# Nanobody on a Campylobacterales acyltransferase: reading the interface residue by residue

The surface covered here is a mostly greasy patch with a polar rim. Exposed aromatic and aliphatic side chains sit at its centre, with an arginine, a glutamine and several asparagines around them. It belongs to an acyltransferase from Campylobacterales (the chain shown may be one domain of it), and the binder is a nanobody. Structures and outcomes alike are computed: each verdict below comes from scoring a predicted interface, and nothing has been measured. Numbering simply runs along each chain, so it won't match the usual antibody schemes.

Target sequence: GYIIVKKRTYINNNFALTALRHKITIGENCFIGVNFQALNADFHGIRIKERSNYDAIKSTDIDIGDDCFIGNNVIILKGVKLGRGCVVAAGSVVTQSFEADSLIAGNPARLVRRIEQ

Starting nanobody: QVQLVESGGGLVQAGGSLRLSCAASRRIFRFMDLAWFRQAPGKEREFVAKIDLVSESLTYGDSVKGRFTISRDNAEYLVYLQMDSLKPEDTAVYYCAADFAGSGGLGPSDFEYWGQGTQVTVSS

Predicted starting complex, target first:
């Protein structure tokens, strides 16, 4: 897999971006706090017979849109697409996609409200 | 780069009122929890008030509850601390502070950004 981080995006210390077969894309002008993790795969199978089989690992793109603000200690999981201008509260675990201009929070993260830009 | 700037401090008589302002960068104002702290000489920084971004709830320290009000002006990116019924014990340097939304902390060590402070002196 491969990782694309577009221009003017800032990612603070101790981040981990792990891409298997598919990609992780982070848009322009994002601001991302410390200890950020983005994992586009589960990195082992769920079934016992699949746990040592690298090809059984499920992987799906992660896409973070332009102008997103992501707090400290956030985890983004496989298949997540965040629209432009989203805000992710600190400590959130994002397992589903959200439209542009969404404030999201929690584990699992849910829509808190839409943001006026 | 300047993230938070306090103003509005000064000398006021006991029983009086004063309003402090904190100018925040757009990014901090819109996307972070915003708070006021204070520090009297020889004491630790004390929590005064906070606006939580996620819940929009307001939290006050016990010593100021009912007398102080935190608020904001979204058009100007300003955070206010309205201080009424002032006492000499309110004499302190007041600081504006910000932390990433949803962190939940109320201690000084929980806040990422700090202003330079503005002096409030309440005379008897």
């Amino acid at each position: 897999g491969y990782i694309i981080v577009k221009k003017r995006t800032y990612i603070n210390n101790n981040f981990a971006l792990t891409a298997l077969r598919h990609k992780i894309t982070i848009g322009e002008n994002c601001f991302i706090g410390v200890n950020f993790q983005a994992l586009n795969a589960d990195f082992h199978g769920i079934r016992i017979k699949e746990r040592s089989n690298y090809d059984a690992i499920k992987s799906t793109d992660i896409d973070i849109g332009d102008d997103c603000f992501i707090g400290n200690n956030v985890i983004i999981l496989k298949g997540v697409k965040l629209g432009r201008g989203c805000v992710v509260a600190a400590g959130s675990v994002v397992t589903q996609s959200f439209e542009a201009d969404s404030l999201i929070a929690g584990n699992p993260a849910r829509l808190v409200r839409r943001i006026e830009q | 780069q300047v993230q938070l700037v306090e103003s509005g401090g000064g000398l006021v008589q006991a029983g009086g009122s004063l309003r402090l302002s904190c100018a925040a960068s757009r990014r901090i104002f819109r996307f972070m929890d915003l708070a006021w702290f204070r520090q009297a000489p020889g004491k630790e920084r004390e929590f005064v008030a906070k606006i939580d971004l996620v819940s929009e709830s307001l939290t006050y320290g016990d010593s100021v509850k009912g007398r102080f009000t935190i608020s904001r002006d979204n058009a100007e990116y300003l955070v206010y601390l309205q201080m009424d019924s002032l006492k000499p014990e309110d004499t302190a340097v007041y600081y504006c502070a910000a932390d990433f939304a949803g962190s939940g902390g109320l201690g000084p060590s929980d806040f990422e950004y700090w202003g330079q402070g503005t002096q409030v002196t309440v005379s008897s």

In the starting model, the nanobody's CDR1 lays Phe31 against the target's Phe69 and Val87, while Arg30 reaches the backbone of Glu116. In CDR2, Leu53 and Val54 hydrogen-bond through their backbones to the target's Arg113, and Glu56 forms a salt bridge with it. In CDR3, Phe100 covers the target's Phe31, Phe69, Gly71 and Asn72, and Ala101 pairs backbone to backbone with Ala90.

## CDR1 and CDR2 across Phe69 and Arg113

The first mutant is F31M/V54R, one replacement in CDR1 and one in CDR2. Computed binding goes down by a large margin, so the starting design remains the running best. Phe31 had covered Phe69 and Val87, and Val54 had rested on Ala105 and Val112. The model finds no reliable placement for either new side chain. A likely factor is charge, since Arg54 would bring a positive group close to the target's own Arg113.

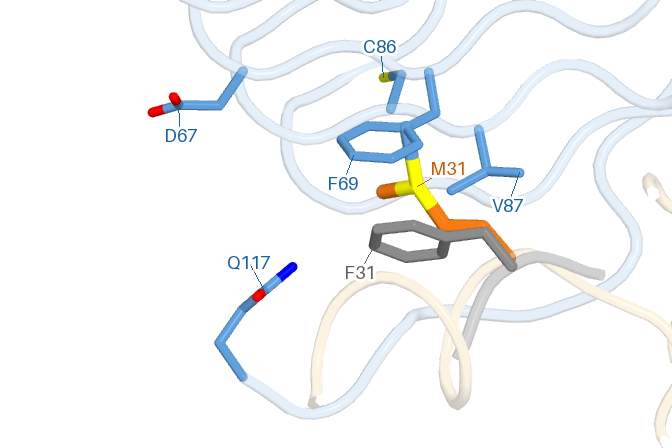
Close-up of F31M, with the old side chain in gray, the new one in orange and the target's residues, including Phe69, Val87 and Gln117, in blue. Dashes in these pictures mark polar contacts in a single prediction; some don't hold up in repeat predictions, and the text doesn't count them.

Next comes F31V/E56Y, again in CDR1 and CDR2. This mutant is expected to be a weaker binder, and the start is kept. Its new contacts can't be read with any confidence. What is given up is clearer: Glu56 had paired its negative charge with Arg113, and tyrosine carries no charge to replace it, which probably hurts.

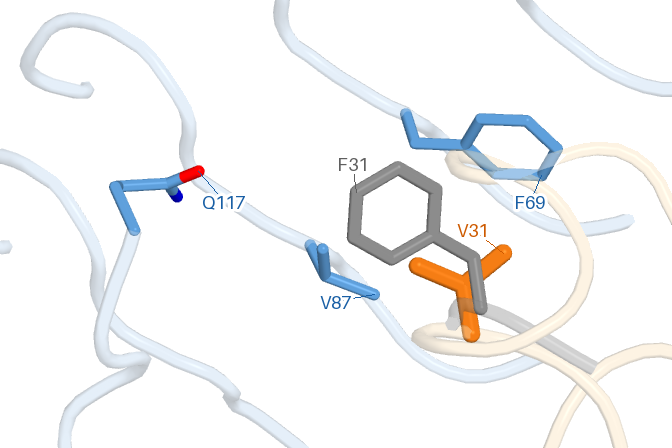
Close-up of F31V beside the target's Phe69, Val87 and Gln117.

F31Y/L53F changes the same CDR1 position along with a CDR2 neighbour of Val54. Predicted affinity rises, and this mutant becomes the running best. Tyr31 still lies against Phe69 and Val87 and adds a hydrogen bond to Gln117. Phe53 keeps the backbone bond to Arg113 and now also touches Leu103. Arg30 loses its contacts with Glu116's backbone and Gln117 in this model, so the gain isn't free. The plausible reading is that tyrosine stays aromatic for the greasy centre while its hydroxyl suits the polar rim. The two replacements came together, so neither can claim the credit.

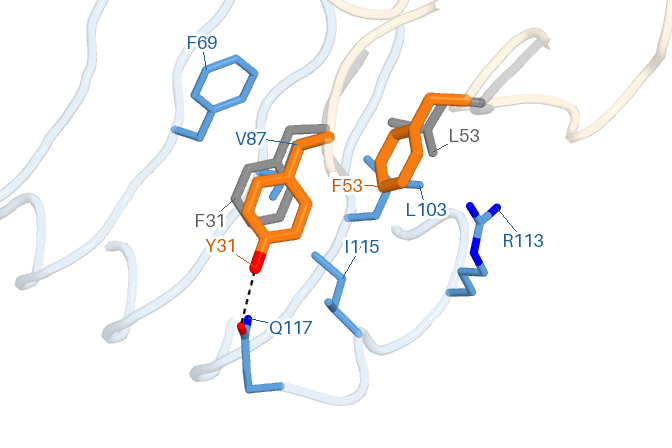
Close-up of F31Y and L53F near the target's Phe69, Val87, Leu103, Arg113 and Gln117.

## CDR3 over Phe69, Asn72 and Ala90

I28F/A101M pairs a CDR1 replacement with one in CDR3. Computed binding goes down, and the running best stands. Phe28 touches the same target residues as Ile28 did, Phe31 and Phe69. Met101 keeps the backbone pairing with Ala90 and even gains contact with Phe69, Val87 and Ala89. Tyr31, however, loses its hydrogen bond to Gln117. That loss may matter, but the contacts don't settle why the larger side chains do worse.

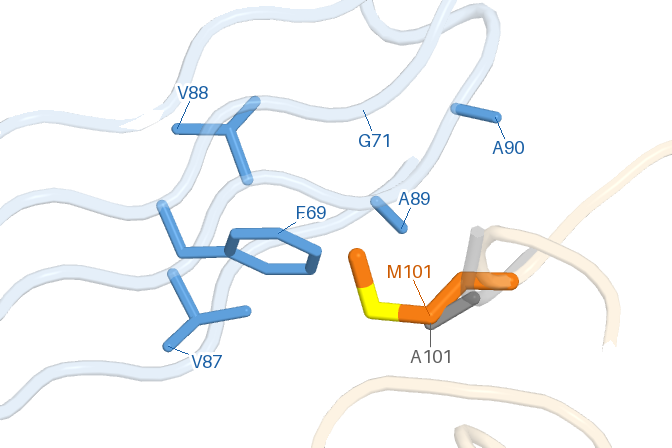
Close-up of A101M among the target's Phe69, Val87, Ala89 and Ala90.

I28T/F100T/A101P makes three replacements, one in CDR1 and two in CDR3. The mutant is expected to be a stronger binder and takes over as the running best. Phe100 had spread over Phe31, Gly33, Phe69, Gly71 and Asn72. Thr100 covers less, giving up Phe31 and Gly33, but it hydrogen-bonds to both the side chain and the backbone of Asn72. Pro101 touches Phe69 and keeps the pairing with Ala90. Elsewhere, the nanobody's Glu112 gains a hydrogen bond to Asn12. A small polar side chain probably suits Asn72 better than a bulky greasy one, though the three changes aren't separated here.

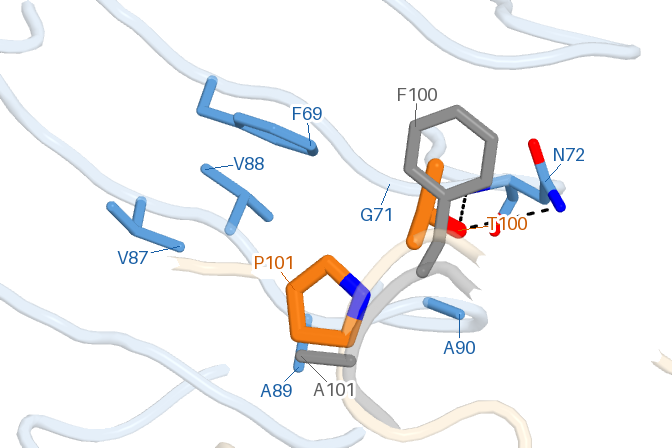
Close-up of F100T and A101P against the target's Phe69, Gly71, Asn72 and Ala90.

## CDR2 beside Leu103

L34V/F53Y combines a CDR1 position that has no steady contact with the target and the CDR2 position facing Leu103. Predicted affinity rises again, and the mutant is carried forward as the running best. Tyr53 repeats what Phe53 did, lying on Leu103 and bonding through its backbone to Arg113. The nanobody's Asp99 picks up a hydrogen bond to Asn72, while Met32 drops its contact with the target's Phe31. Direct contacts at the two changed positions don't explain the improvement.

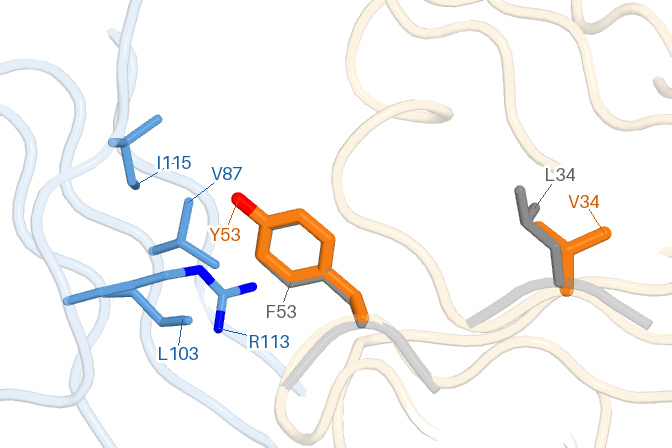
Close-up of F53Y and L34V near the target's Val87, Leu103, Arg113 and Ile115.

## Position 31 and its neighbours

R30H/Y31N/P101D places two replacements side by side in CDR1 and a third in CDR3. Computed binding falls steeply, and the running best is unchanged. Arg30 had reached the backbone of Glu116, Tyr31 had covered Phe69 and Val87, and Pro101 had touched Phe69. None of the three new side chains has a dependable modelled position. Asparagine and aspartate are poor substitutes for nonpolar cover over Phe69, which may be much of the problem.

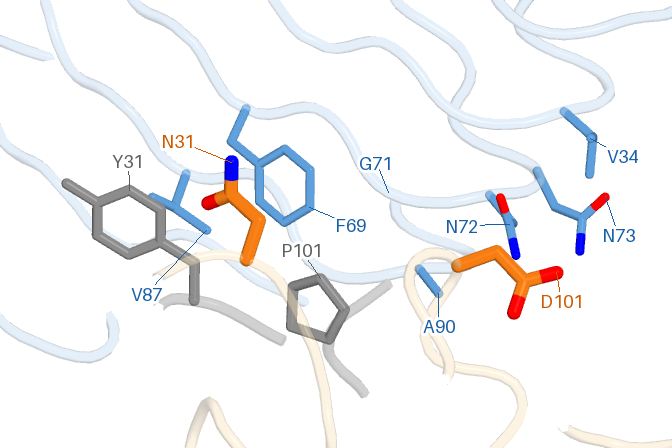
Close-up of Y31N and P101D, laid onto the earlier design's pose, with the target's Phe69, Val87 and Ala90.

Y31F/Y113G returns phenylalanine to position 31 and strips the side chain from a CDR3 position at the edge of the interface. This one is expected to be a weaker binder, so it is set aside. Phe31 keeps Phe69 and Val87 and adds Ile115. Tyr113 had only grazed Tyr10, Asn12 and Phe31, and Gly113 has no steady contact at all. The hydrogen bond from Glu112 to Asn12 goes too, as does Val2's contact with Phe31. Glycine has no side chain with which to cover that edge, a reasonable but unproven cause.

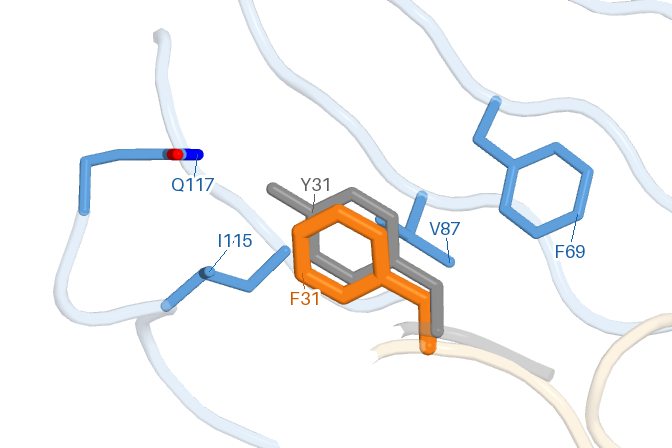
Close-up of Y31F beside the target's Phe69, Val87, Ile115 and Gln117.

T28F/Y31L alters two CDR1 positions. Predicted affinity is essentially unchanged, and the running best is kept. Phe28 reaches Cys30 and Phe31 as well as Phe69, and Leu31 still covers Phe69 and Val87. Leucine is nonpolar, which probably lets it serve this patch passably, although a benefit from Phe28 could be hiding a cost at 31.

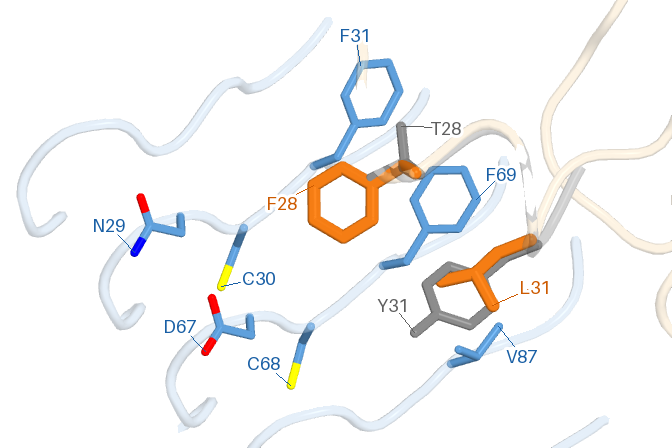
Close-up of T28F and Y31L around the target's Cys30, Phe31, Phe69 and Val87.

With Y31Q/S103F, CDR1 gets a polar side chain and CDR3 a large aromatic one. Computed binding goes down sharply, and the running best holds. Ser103 had made only light contact with Asn72 and Ala90, and neither replacement can be placed reliably. Glutamine lacks the aromatic face that Tyr31 offers to Phe69 and Val87, a likely part of the loss.

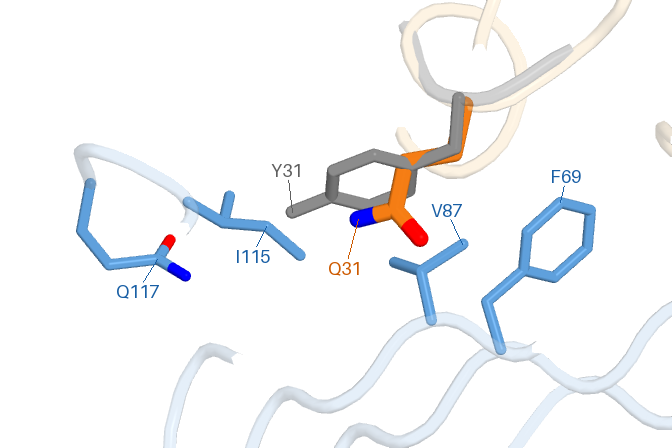
Close-up of Y31Q, laid onto the earlier design's pose, with the target's Phe69, Val87 and Gln117.

## The loop edges, Arg26 to Val54 and Ser103

R26F/V54M touches the start of CDR1 and the middle of CDR2. The mutant is expected to be a much weaker binder and isn't carried forward. On paper, Met54 looks good: it keeps the backbone bond to Arg113 and gains Ala89, Leu103, Ala105 and Val112. Phe26, by contrast, loses the contact Arg26 had with the target's Phe31. That seems a small loss for so large a drop, so the contacts leave most of it unexplained.

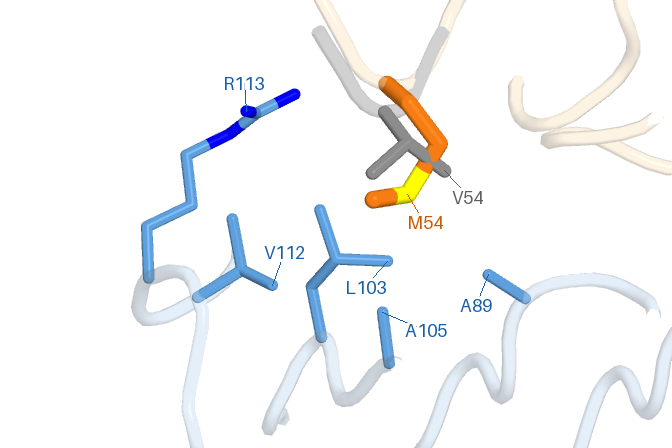
Close-up of V54M near the target's Ala89, Leu103, Ala105, Val112 and Arg113.

T28I/S103N restores isoleucine in CDR1 and lengthens a polar side chain in CDR3. Predicted affinity rises, and this mutant is the new running best. Thr28 had touched Phe69 alone, whereas Ile28 touches Phe31 as well. Asn103 has no steady contact with the target. The larger nonpolar surface of isoleucine may suit the two phenylalanines, but the pair was tested only together.

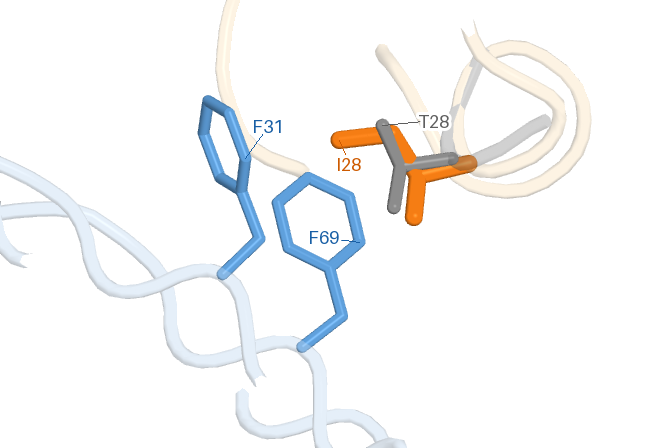
Close-up of T28I beside the target's Phe31 and Phe69.

## CDR3 at Asn72 again

T100F/P101A puts the starting residues back at both CDR3 positions. Computed binding goes down by a wide margin, and the running best stays. Phe100 regains Phe31 and Gly33 but loses both hydrogen bonds to Asn72, while Ala101 keeps only the backbone pairing with Ala90. Greasy contact apparently doesn't make up for the lost polar match at Asn72.

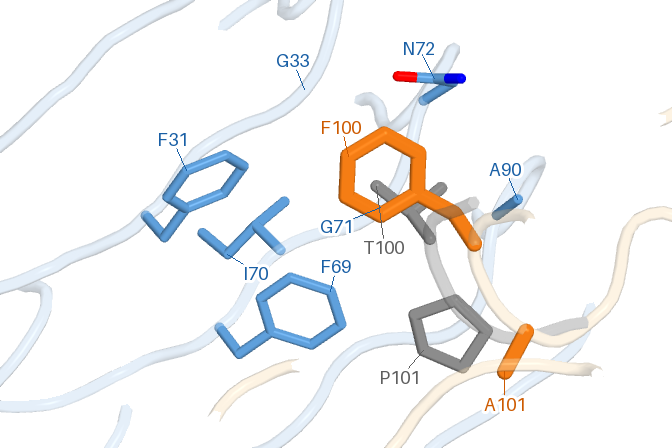
Close-up of T100F and P101A over the target's Phe31, Phe69, Asn72 and Ala90.

I28T/T100P changes one position in CDR1 and one in CDR3. The result is expected to be a far weaker binder, and it is dropped. Thr28 still touches Phe31 and Phe69. Pro100 stays near Phe69 and Asn72 but makes neither hydrogen bond, and Asp99 loses its own bond to Asn72. Proline's side chain can't hydrogen-bond, which fits the loss. A new salt bridge between Arg27 and Asp67 doesn't compensate.

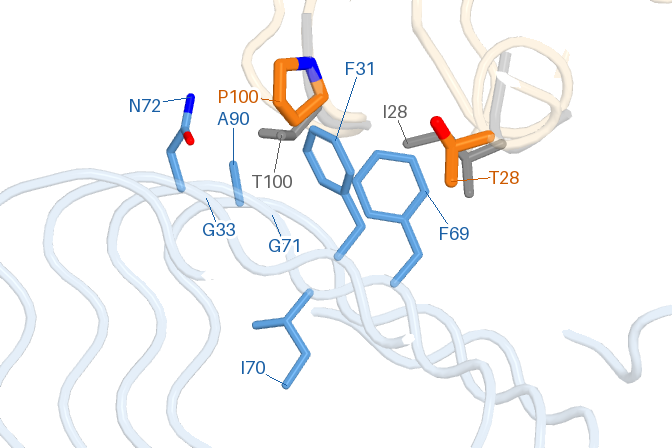
Close-up of T100P and I28T near the target's Phe31, Phe69, Gly71 and Asn72.

Y31V/V54Y/T100S spans all three loops. Predicted affinity falls heavily, and the running best is retained. No new side chain has a trustworthy position, so the contacts can't say which change matters most. Valine's smaller, non-aromatic surface in place of Tyr31 is one plausible contributor.

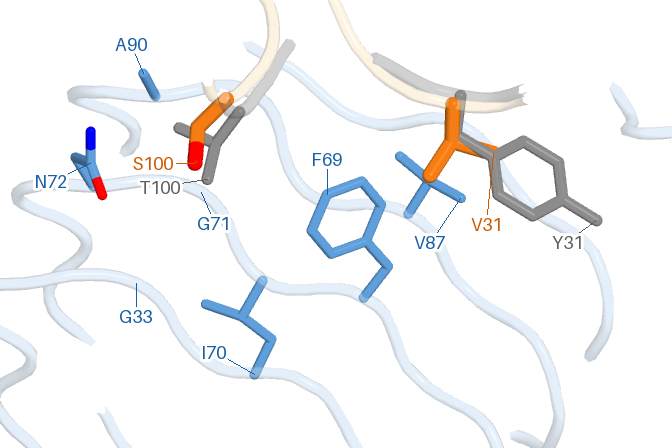
Close-up of T100S and Y31V, laid onto the earlier design's pose, with the target's Phe69, Asn72 and Val87.

The overall best is therefore the T28I/S103N mutant, with a computed improvement over the start that is large.

Final nanobody: QVQLVESGGGLVQAGGSLRLSCAASRRIFRYMDVAWFRQAPGKEREFVAKIDYVSESLTYGDSVKGRFTISRDNAEYLVYLQMDSLKPEDTAVYYCAADTPGNGGLGPSDFEYWGQGTQVTVSS

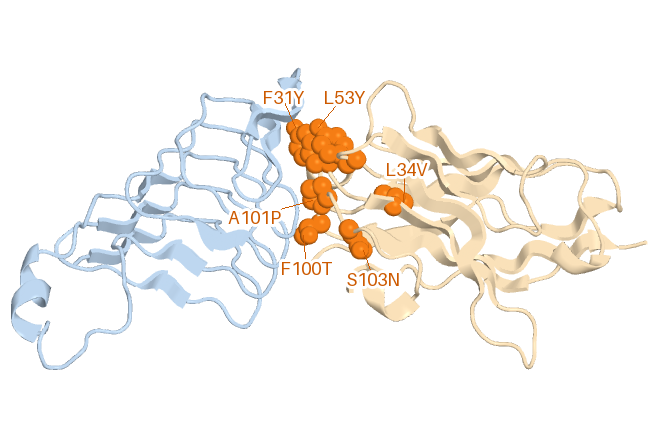
The whole final complex, with the target in pale blue, the binder in pale orange and the side chains that differ from the start as orange spheres.

## What this target wants from a binder

The predictions favor an aromatic side chain with a hydroxyl at binder position 31, where Tyr31 covers Phe69 and Val87 and can reach Gln117. Leucine came out level in one pairing, while the mutants with asparagine, glutamine, methionine or valine there all fared worse, always alongside other changes. Position 100 favors threonine, which is small and able to hydrogen-bond with Asn72. Phenylalanine, proline and serine each appeared in much weaker mutants, the serine one being the hardest to interpret. Beside it, Pro101 fits against Phe69 while its backbone pairs with Ala90.

In CDR2, an aromatic residue at 53 looks suited to Leu103, with tyrosine in the final design. Val54 is best left alone, since arginine, methionine and tyrosine all came with large predicted losses, though never by themselves. Keeping Glu56 near Arg113 also looks prudent. Position 28 is less clear: isoleucine is in the final design, but threonine and phenylalanine gave mixed results in different company.

Above all, avoid trading the polar match at Asn72 for bulk, putting polar side chains over Phe69, or adding positive charge near Arg113. More contact alone is a poor guide, as the methionines at 54 and 101 show.